# Substitutions in a minibinder against a DUF3841 protein

The binder covers a mostly helical surface of a DUF3841 domain-containing protein from Bacillota, where aromatic and aliphatic side chains lie among charged ones, with loops alongside. All structures and binding effects here are computed, and none has been measured.

Target sequence: MAKYQMKYSFEWGSGVCLWSTNEAAEIKFRDVVDERQLPISHKLKDLLWYLVAYYDTMLDMDNAPAISPWWTGEDELMFNKKQKFAYAQLCQELGKEYEIIYAAENCI

Starting minibinder sequence: MLPGETEAERRRRIRIELLRRFIRNATRVLAFHGSPQGIAFFKAMGQTPEEAEEANRRVRDLRKKSEAILAELLAQ

Co-folded model of the target and the binder:
């Protein structure tokens, strides 16, 4: 059984993509997980930070919560491809000590 | 709503907050896109150089517009 359990998902304005879902994770990383504290590569930390920022640009600042006019269907497809890649890398780099629950499927 | 705040003042405050957040996020997106790591990542994801440059141009344009609107609001 994994020691730490976290949810992988994107929410507008949150600034993160990982949330602790068991007591061990909450004690070590708090509720909202700062990916810089995770034992993952610098490249993956930068990618997650980028994805959170990119996702947040989807919000229409004048008509929240509407989707920004600049986000096209192509942006949605590319974001989903990128976040799925990042999820796979998270699972690979963190190993068996972590369980990362995929919850990003319906973030768009 | 803050104490003593009118509805118009509230709408202005919220819009400033959202514009600042967007500008911050757009800046992060552009920094990653311009980095060697971001360029390699886009290539690995199948994005052509033309598609990447178009995405960059769109983000830069939106950030510039957001900065102009923010400057206008702050001057009020």
């Amino acid at each position: 059984m994994a020691k730490y359990q976290m949810k992988y998902s994107f929410e507008w304005g949150s600034g993160v993509c990982l949330w602790s879902t068991n007591e061990a994770a909450e004690i070590k990383f708090r509720d909202v997980v700062d990916e810089r504290q995770l034992p993952i590569s610098h490249k993956l930390k930068d990618l997650l930070w980028y994805l959170v920022a990119y996702y947040d640009t989807m919000l229409d600042m004048d008509n929240a919560p509407a989707i920004s006019p600049w986000w096209t269907g192509e942006d949605e497809l590319m974001f989903n491809k990128k976040q799925k890649f990042a999820y796979a890398q998270l699972c690979q780099e963190l190993g068996k000590e972590y369980e990362i629950i995929y919850a990003a499927e319906n973030c768009i | 709503m803050l104490p003593g705040e009118t509805e118009a003042e509230r709408r202005r405050r919220i819009r400033i907050e959202l514009l600042r957040r967007f500008i911050r996020n757009a800046t992060r997106v552009l920094a990653f896109h311009g980095s060697p790591q971001g360029i390699a990542f886009f290539k690995a994801m199948g994005q052509t150089p033309e598609e990447a440059e178009e995405a960059n141009r769109r983000v830069r344009d939106l950030r510039k517009k957001s900065e102009a609107i923010l400057a206008e609001l702050l001057a009020q």

Each mutant is made from and compared with the parent, the best design so far. Residues are the binder's unless assigned to the target.

## 1. V29N+M45F+R58F

Problem: What happens to binding with V29N+M45F+R58F?

Solution: Predicted binding gets far weaker. In the parent, V29 rests against target Y50, A53 and Y54, M45 meets target K81, K82 and F85, and R58 pairs with target D75. The mutant cannot be placed reliably, so contacts cannot identify the cause.

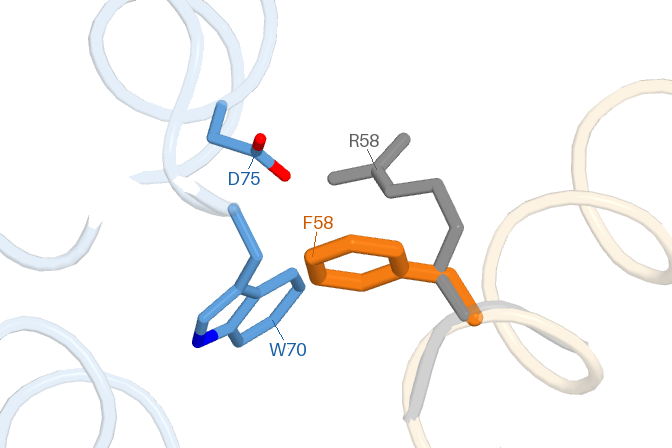
R58F laid onto the parent's pose near target W70 and D75, with the old side chain gray, the new one orange and target residues blue. Here and below, any dashes link polar atoms that lie close in one sampled model; only those that persist from model to model count as bonds in the text.

## 2. F32L+M45L+L62I

Problem: Is F32L+M45L+L62I likely to hurt the interaction?

Solution: Yes, a large loss is predicted. The parent's F32 touches target D46, L47 and Y50, M45 lies by target F85, and L62 meets target W70. All three stay hydrophobic, and without a dependable model of the complex the loss is unexplained.

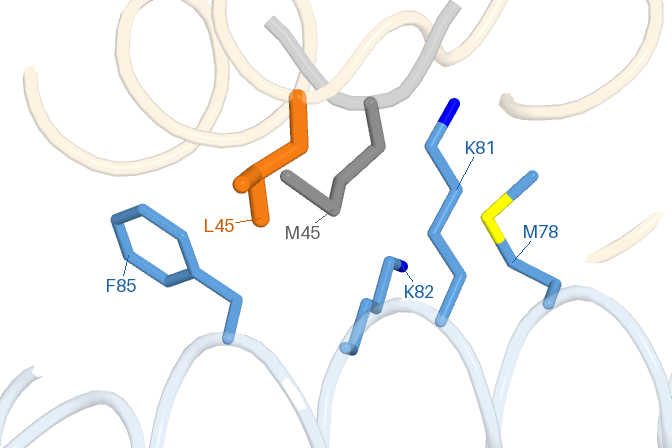
M45L beside target M78, K81, K82 and F85.

## 3. L62E

Problem: If the parent acquires L62E, which way does binding move?

Solution: Sharply upward, by prediction, and this mutant becomes the parent. On helix 3, glutamate lies against target W70 as leucine did. A polar tip may suit this spot better, but the contacts do not explain the gain.

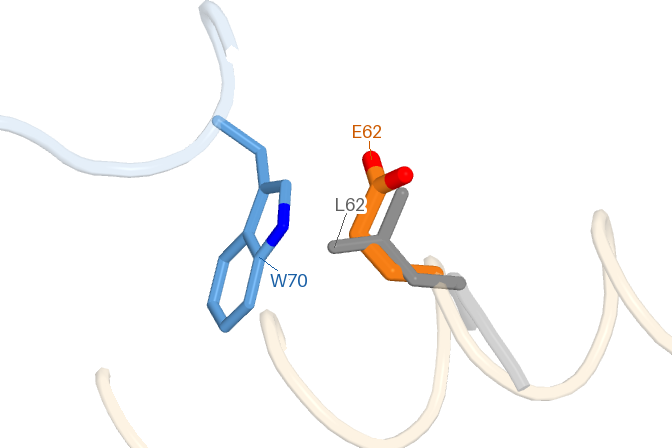
L62E beside target W70.

## 4. R21E+Q37K+V59F

Problem: Would ordering R21E+Q37K+V59F give me a better binder?

Solution: No, a far worse one is expected. K37 gains a salt bridge to target D46, and F59 reaches target Y54 and T57. However, position 21 loses its salt bridge to target D56, and N25 its hydrogen bond there. Placing an acid near that aspartate may be costly.

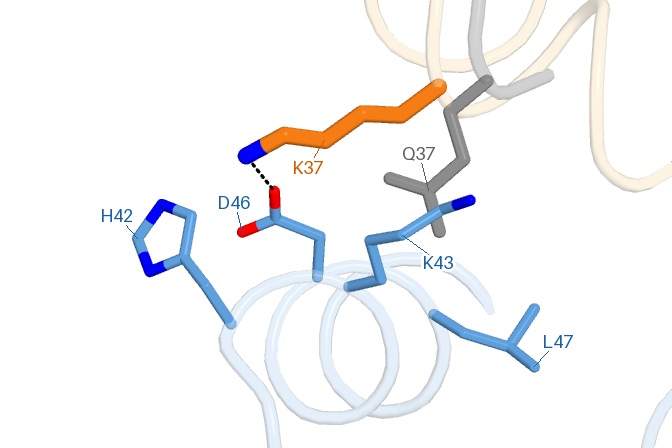
Q37K near target K43, D46 and L47.

## 5. L19V+F22V+E51A

Problem: I need a binder at least as good as the parent. Does L19V+F22V+E51A clear that bar?

Solution: No, it is predicted to fall far short. On helix 1, F22 covers target T57, M61 and W70, whereas V22 only grazes the methionine, which V19 still meets. Lost packing plausibly outweighs any relief from removing E51's charge near target E74.

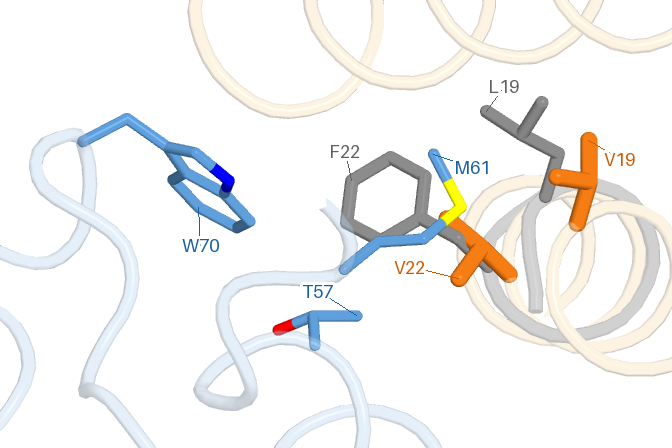
F22V and L19V near target T57, M61 and W70.

## 6. V29W+F42D

Problem: What happens to binding if we choose V29W+F42D?

Solution: Modelled binding weakens greatly. W29 keeps target Y50 and Y54 but loses target A53, while D42 replaces packing against target K82 with a salt bridge. Tryptophan may be too bulky for valine's niche, though the aspartate could also contribute.

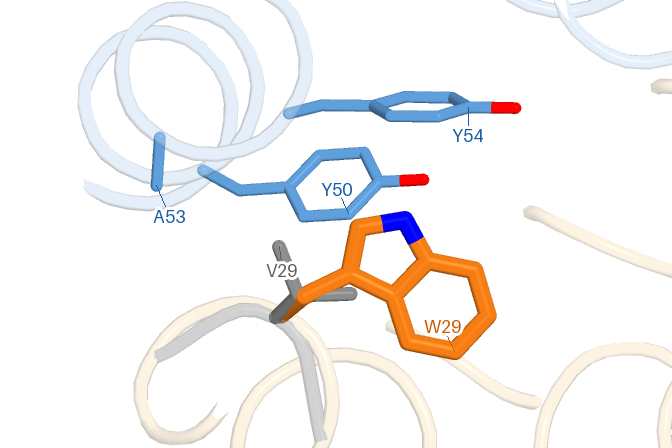
V29W among target Y50, A53 and Y54.

## 7. L18K+H33F

Problem: Could you tell me whether L18K+H33F is likely to hurt?

Solution: Yes, it is predicted to hurt. K18 still touches target M61, but F33 gives up histidine's hydrogen bond and packing with target Y50, and Q37 leaves target K43. These losses may matter, as may a charge beside the methionine.

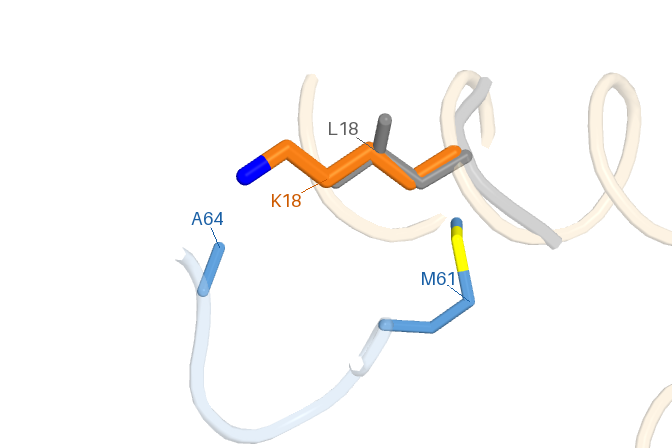
L18K near target M61 and A64.

## 8. Q37F

Problem: Suppose the parent acquires Q37F. Where does binding go?

Solution: Predicted binding stays flat. On helix 2, F37 still leans on target K43 but cannot hydrogen bond to its backbone. H33's bond to target Y50 also disappears, perhaps offset by added packing elsewhere. The parent is kept.

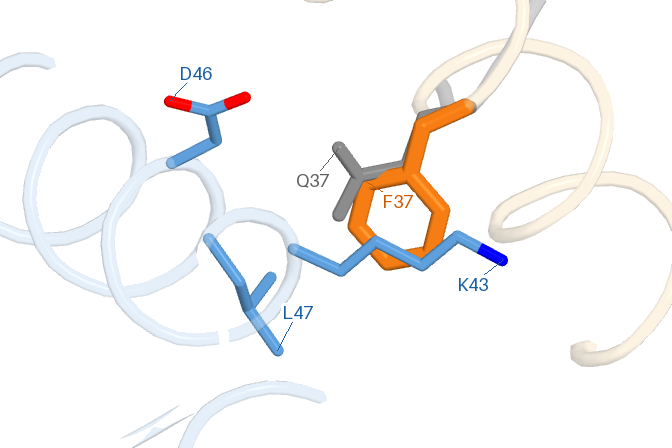
Q37F near target K43, D46 and L47.

## 9. F41L+A44L

Problem: Would F41L+A44L give me a better binder?

Solution: Yes, it is predicted to be better, and becomes the parent. On helix 2, L41 keeps target K82 and F85 while losing target L47. L44 reaches target F85, where alanine had no stable contact, and R28 gains a salt bridge to target D46. Fuller coverage of the aromatic ring may help.

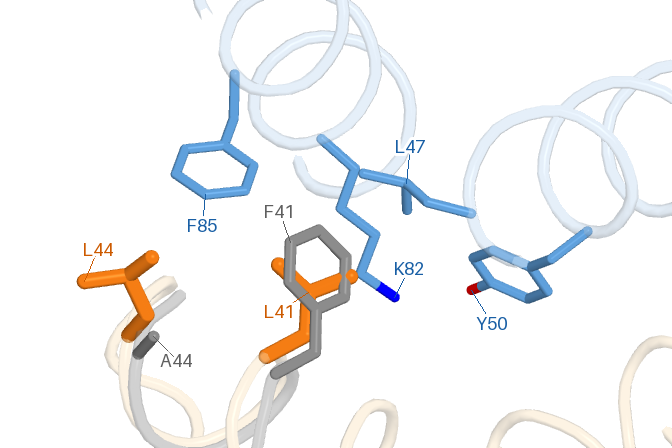
F41L and A44L near target L47, Y50, K82 and F85.

## 10. R15K+F42A+I69E

Problem: Does R15K+F42A+I69E at least match the parent?

Solution: Yes, it surpasses it in the prediction and becomes the parent. K15 keeps the salt bridge to target D62 and adds packing against target M61. Position 42 is marginal before and after, and position 69 makes no lasting contact. Q47 gains a hydrogen bond to target E74. No substitution can be credited alone.

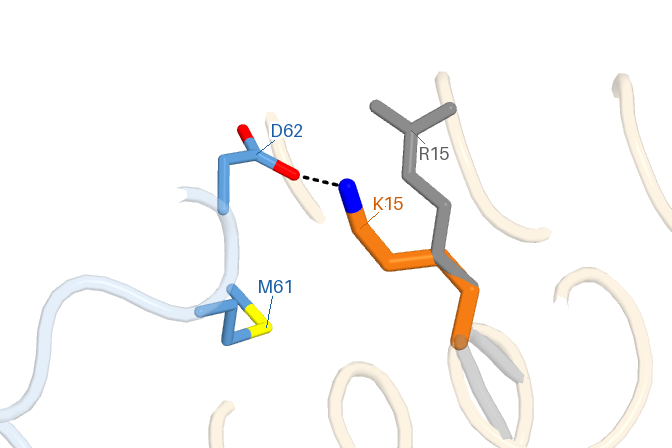
R15K beside target M61 and D62.

## 11. M45A+E67Q

Problem: What does M45A+E67Q do to binding?

Solution: Predicted binding is roughly unchanged, so the parent stays. A45 loses target K82 and F85 but retains the backbone hydrogen bond to target K81, suggesting that a long side chain is dispensable. Position 67 stays off the interface.

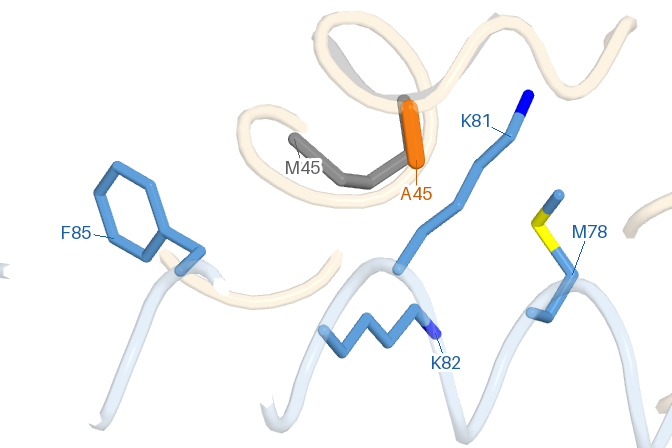
M45A near target M78, K81, K82 and F85.

## 12. L19W+M45V+R58Y

Problem: Is L19W+M45V+R58Y likely to harm the interaction?

Solution: Yes, weaker binding is expected. Y58 trades arginine's salt bridge to target D75 and hydrogen bond to target T72 for contact with target W70. W19 stays on target M61, V45 covers less, and K15 loses target D62. The missing polar links may be responsible.

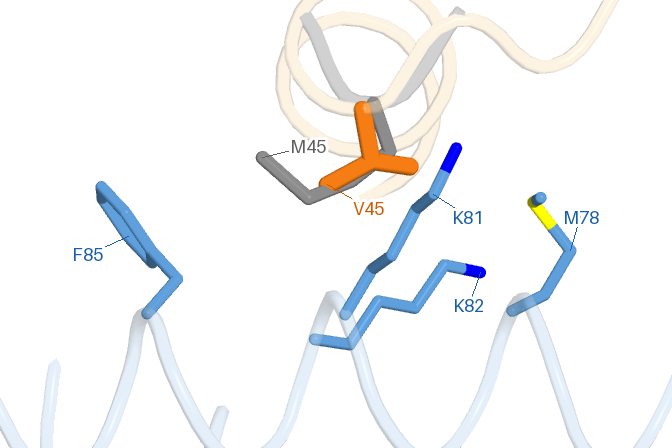
M45V near target M78, K81, K82 and F85.

## 13. V59F

Problem: If the parent takes on V59F alone, which way does binding move?

Solution: Nowhere much, by prediction, and the parent stays. The ring extends from target W70 to target Y54 and T57, but R21 and N25 lose their bonds to target D56. These effects may cancel.

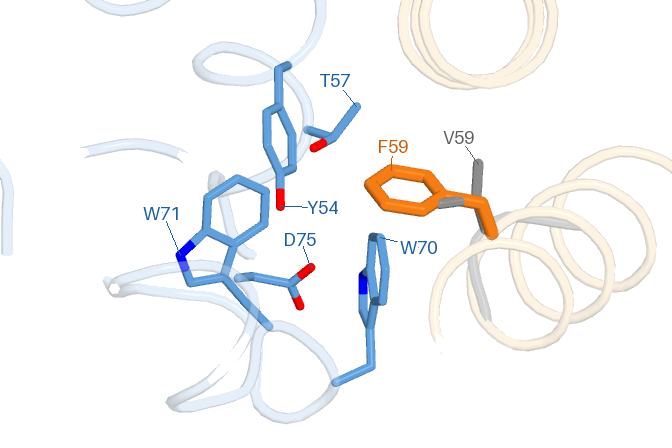
V59F near target Y54, T57 and W70.

## 14. F32I+L41D+L44V

Problem: Would ordering F32I+L41D+L44V improve on what I have?

Solution: No, it is computed to be far worse. D41 abandons target L47, K82 and F85 to pair with target K43. I32 exchanges target L47 for target W49, and V44 keeps target F85. Putting a charge in place of L41's hydrophobic packing is a plausible cause.

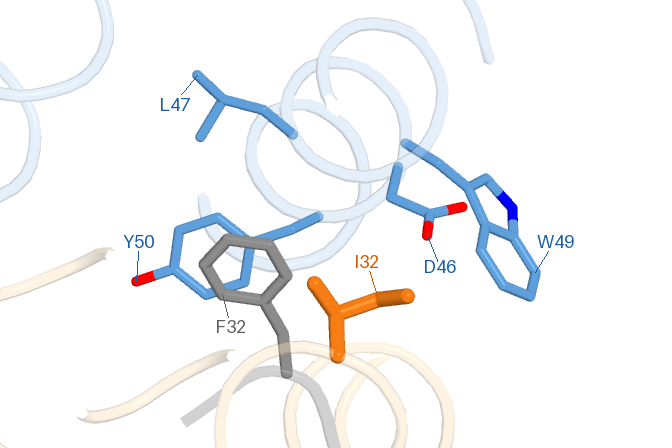
F32I near target D46, L47, W49 and Y50.

## 15. L41M

Problem: I need to equal the parent or beat it. Does L41M qualify?

Solution: Yes, it is a predicted match, though not carried forward. Methionine meets the same target L47, K82 and F85, so either flexible hydrophobic side chain seems to fit.

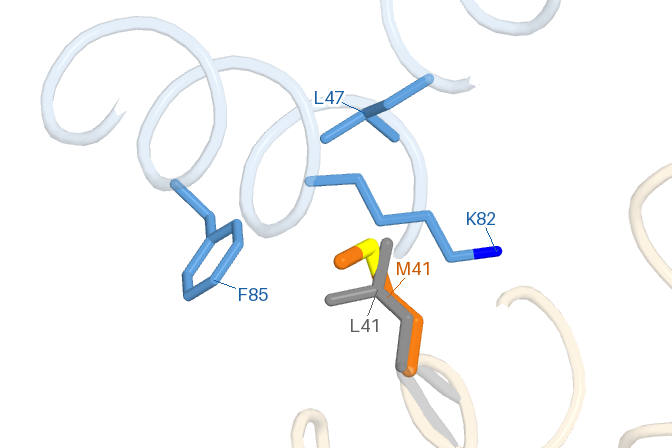
L41M among target L47, K82 and F85.

## 16. F32D

Problem: What happens to binding with F32D?

Solution: Little changes in the prediction, and the parent stays. D32 keeps target Y50 but loses target D46 and L47. R28 now also touches that tyrosine, which may compensate.

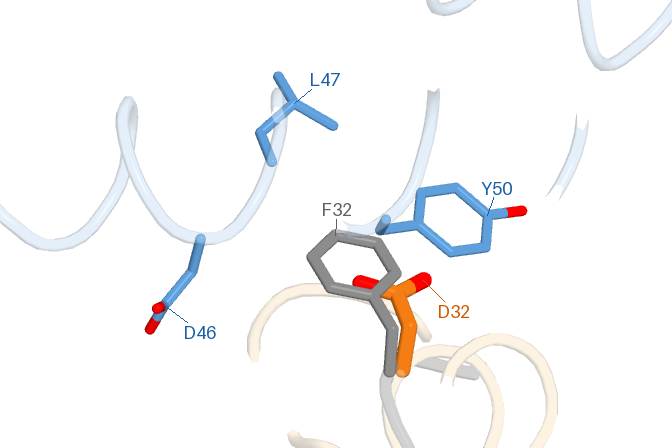
F32D near target D46, L47 and Y50.

## 17. F32Y

Problem: Is F32Y likely to hurt?

Solution: No, binding is expected to hold level, and the parent is kept. Tyrosine preserves the ring's contacts with target D46, L47 and Y50, and its hydroxyl apparently adds nothing.

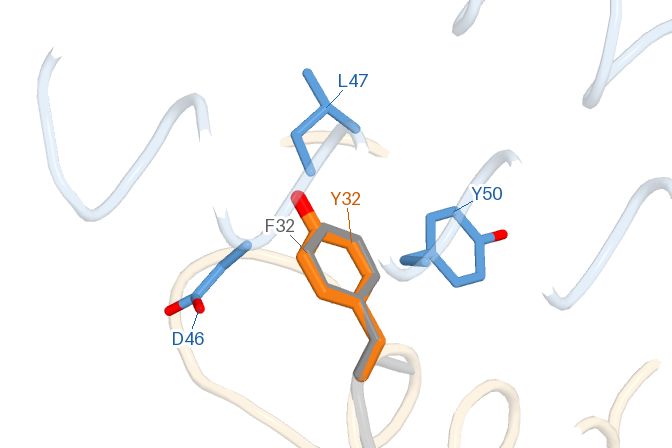
F32Y beside target D46, L47 and Y50.

## 18. R21K+F32I+H33V

Problem: Were the parent to acquire R21K+F32I+H33V, where would binding go?

Solution: Downward, by prediction. K21 loses the salt bridge to target D56, I32 shifts from target L47 to target W49, and V33 touches target Y50 without a hydrogen bond. N25 and Q37 also lose hydrogen bonds, so polar losses may accumulate.

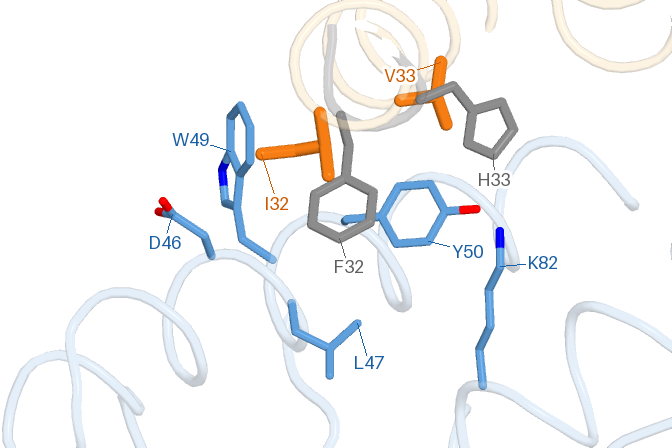
F32I and H33V near target D46, L47, W49 and Y50.

## 19. H33L+A42F+Q47E

Problem: Would H33L+A42F+Q47E be a better binder to order?

Solution: No, it is predicted to be worse. F42 reaches target K82, but L33 loses the hydrogen bond to target Y50. In the loop, E47 loses glutamine's bond to target E74 and may repel that acid.

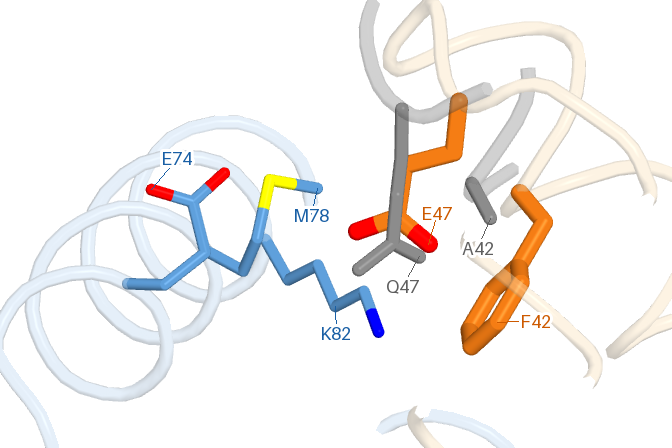
Q47E and A42F near target E74, M78 and K82.

## What this target wants from a binder

The best design is mutant 10, which carries R15K+F41L+F42A+A44L+L62E+I69E and is predicted to bind far better than the start.

Final sequence: MLPGETEAERRRRIKIELLRRFIRNATRVLAFHGSPQGIALAKLMGQTPEEAEEANRRVRDERKKSEAELAELLAQ

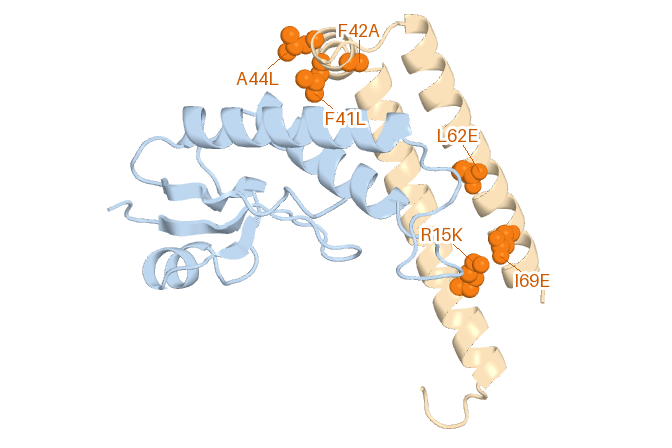
The final complex, with the target pale blue, the binder pale orange and side chains that differ from the start as orange spheres.

The predictions favor hydrophobic packing edged by polar links. On helix 1, L18, L19 and F22 gather around target M61, and compact V29 fits against target Y50, A53 and Y54. On helix 2, leucine or methionine at 41, with L44, covers target F85. On helix 3, glutamate at 62 beside target W70 is the only gain traced to a single substitution.

The favored polar partners are K15 for target D62, R21 and N25 for target D56, H33 for target Y50, Q47 for target E74, and R58 for target D75. Positions 32, 37, 45 and 59 each tolerate at least one quite different side chain.

The predictions disfavor a small residue at 22, asparagine or tryptophan at 29, acids at 21 or 41, hydrophobic replacements for H33, and aromatics at 58. Each of these appears only alongside other substitutions, so its individual cost remains an inference.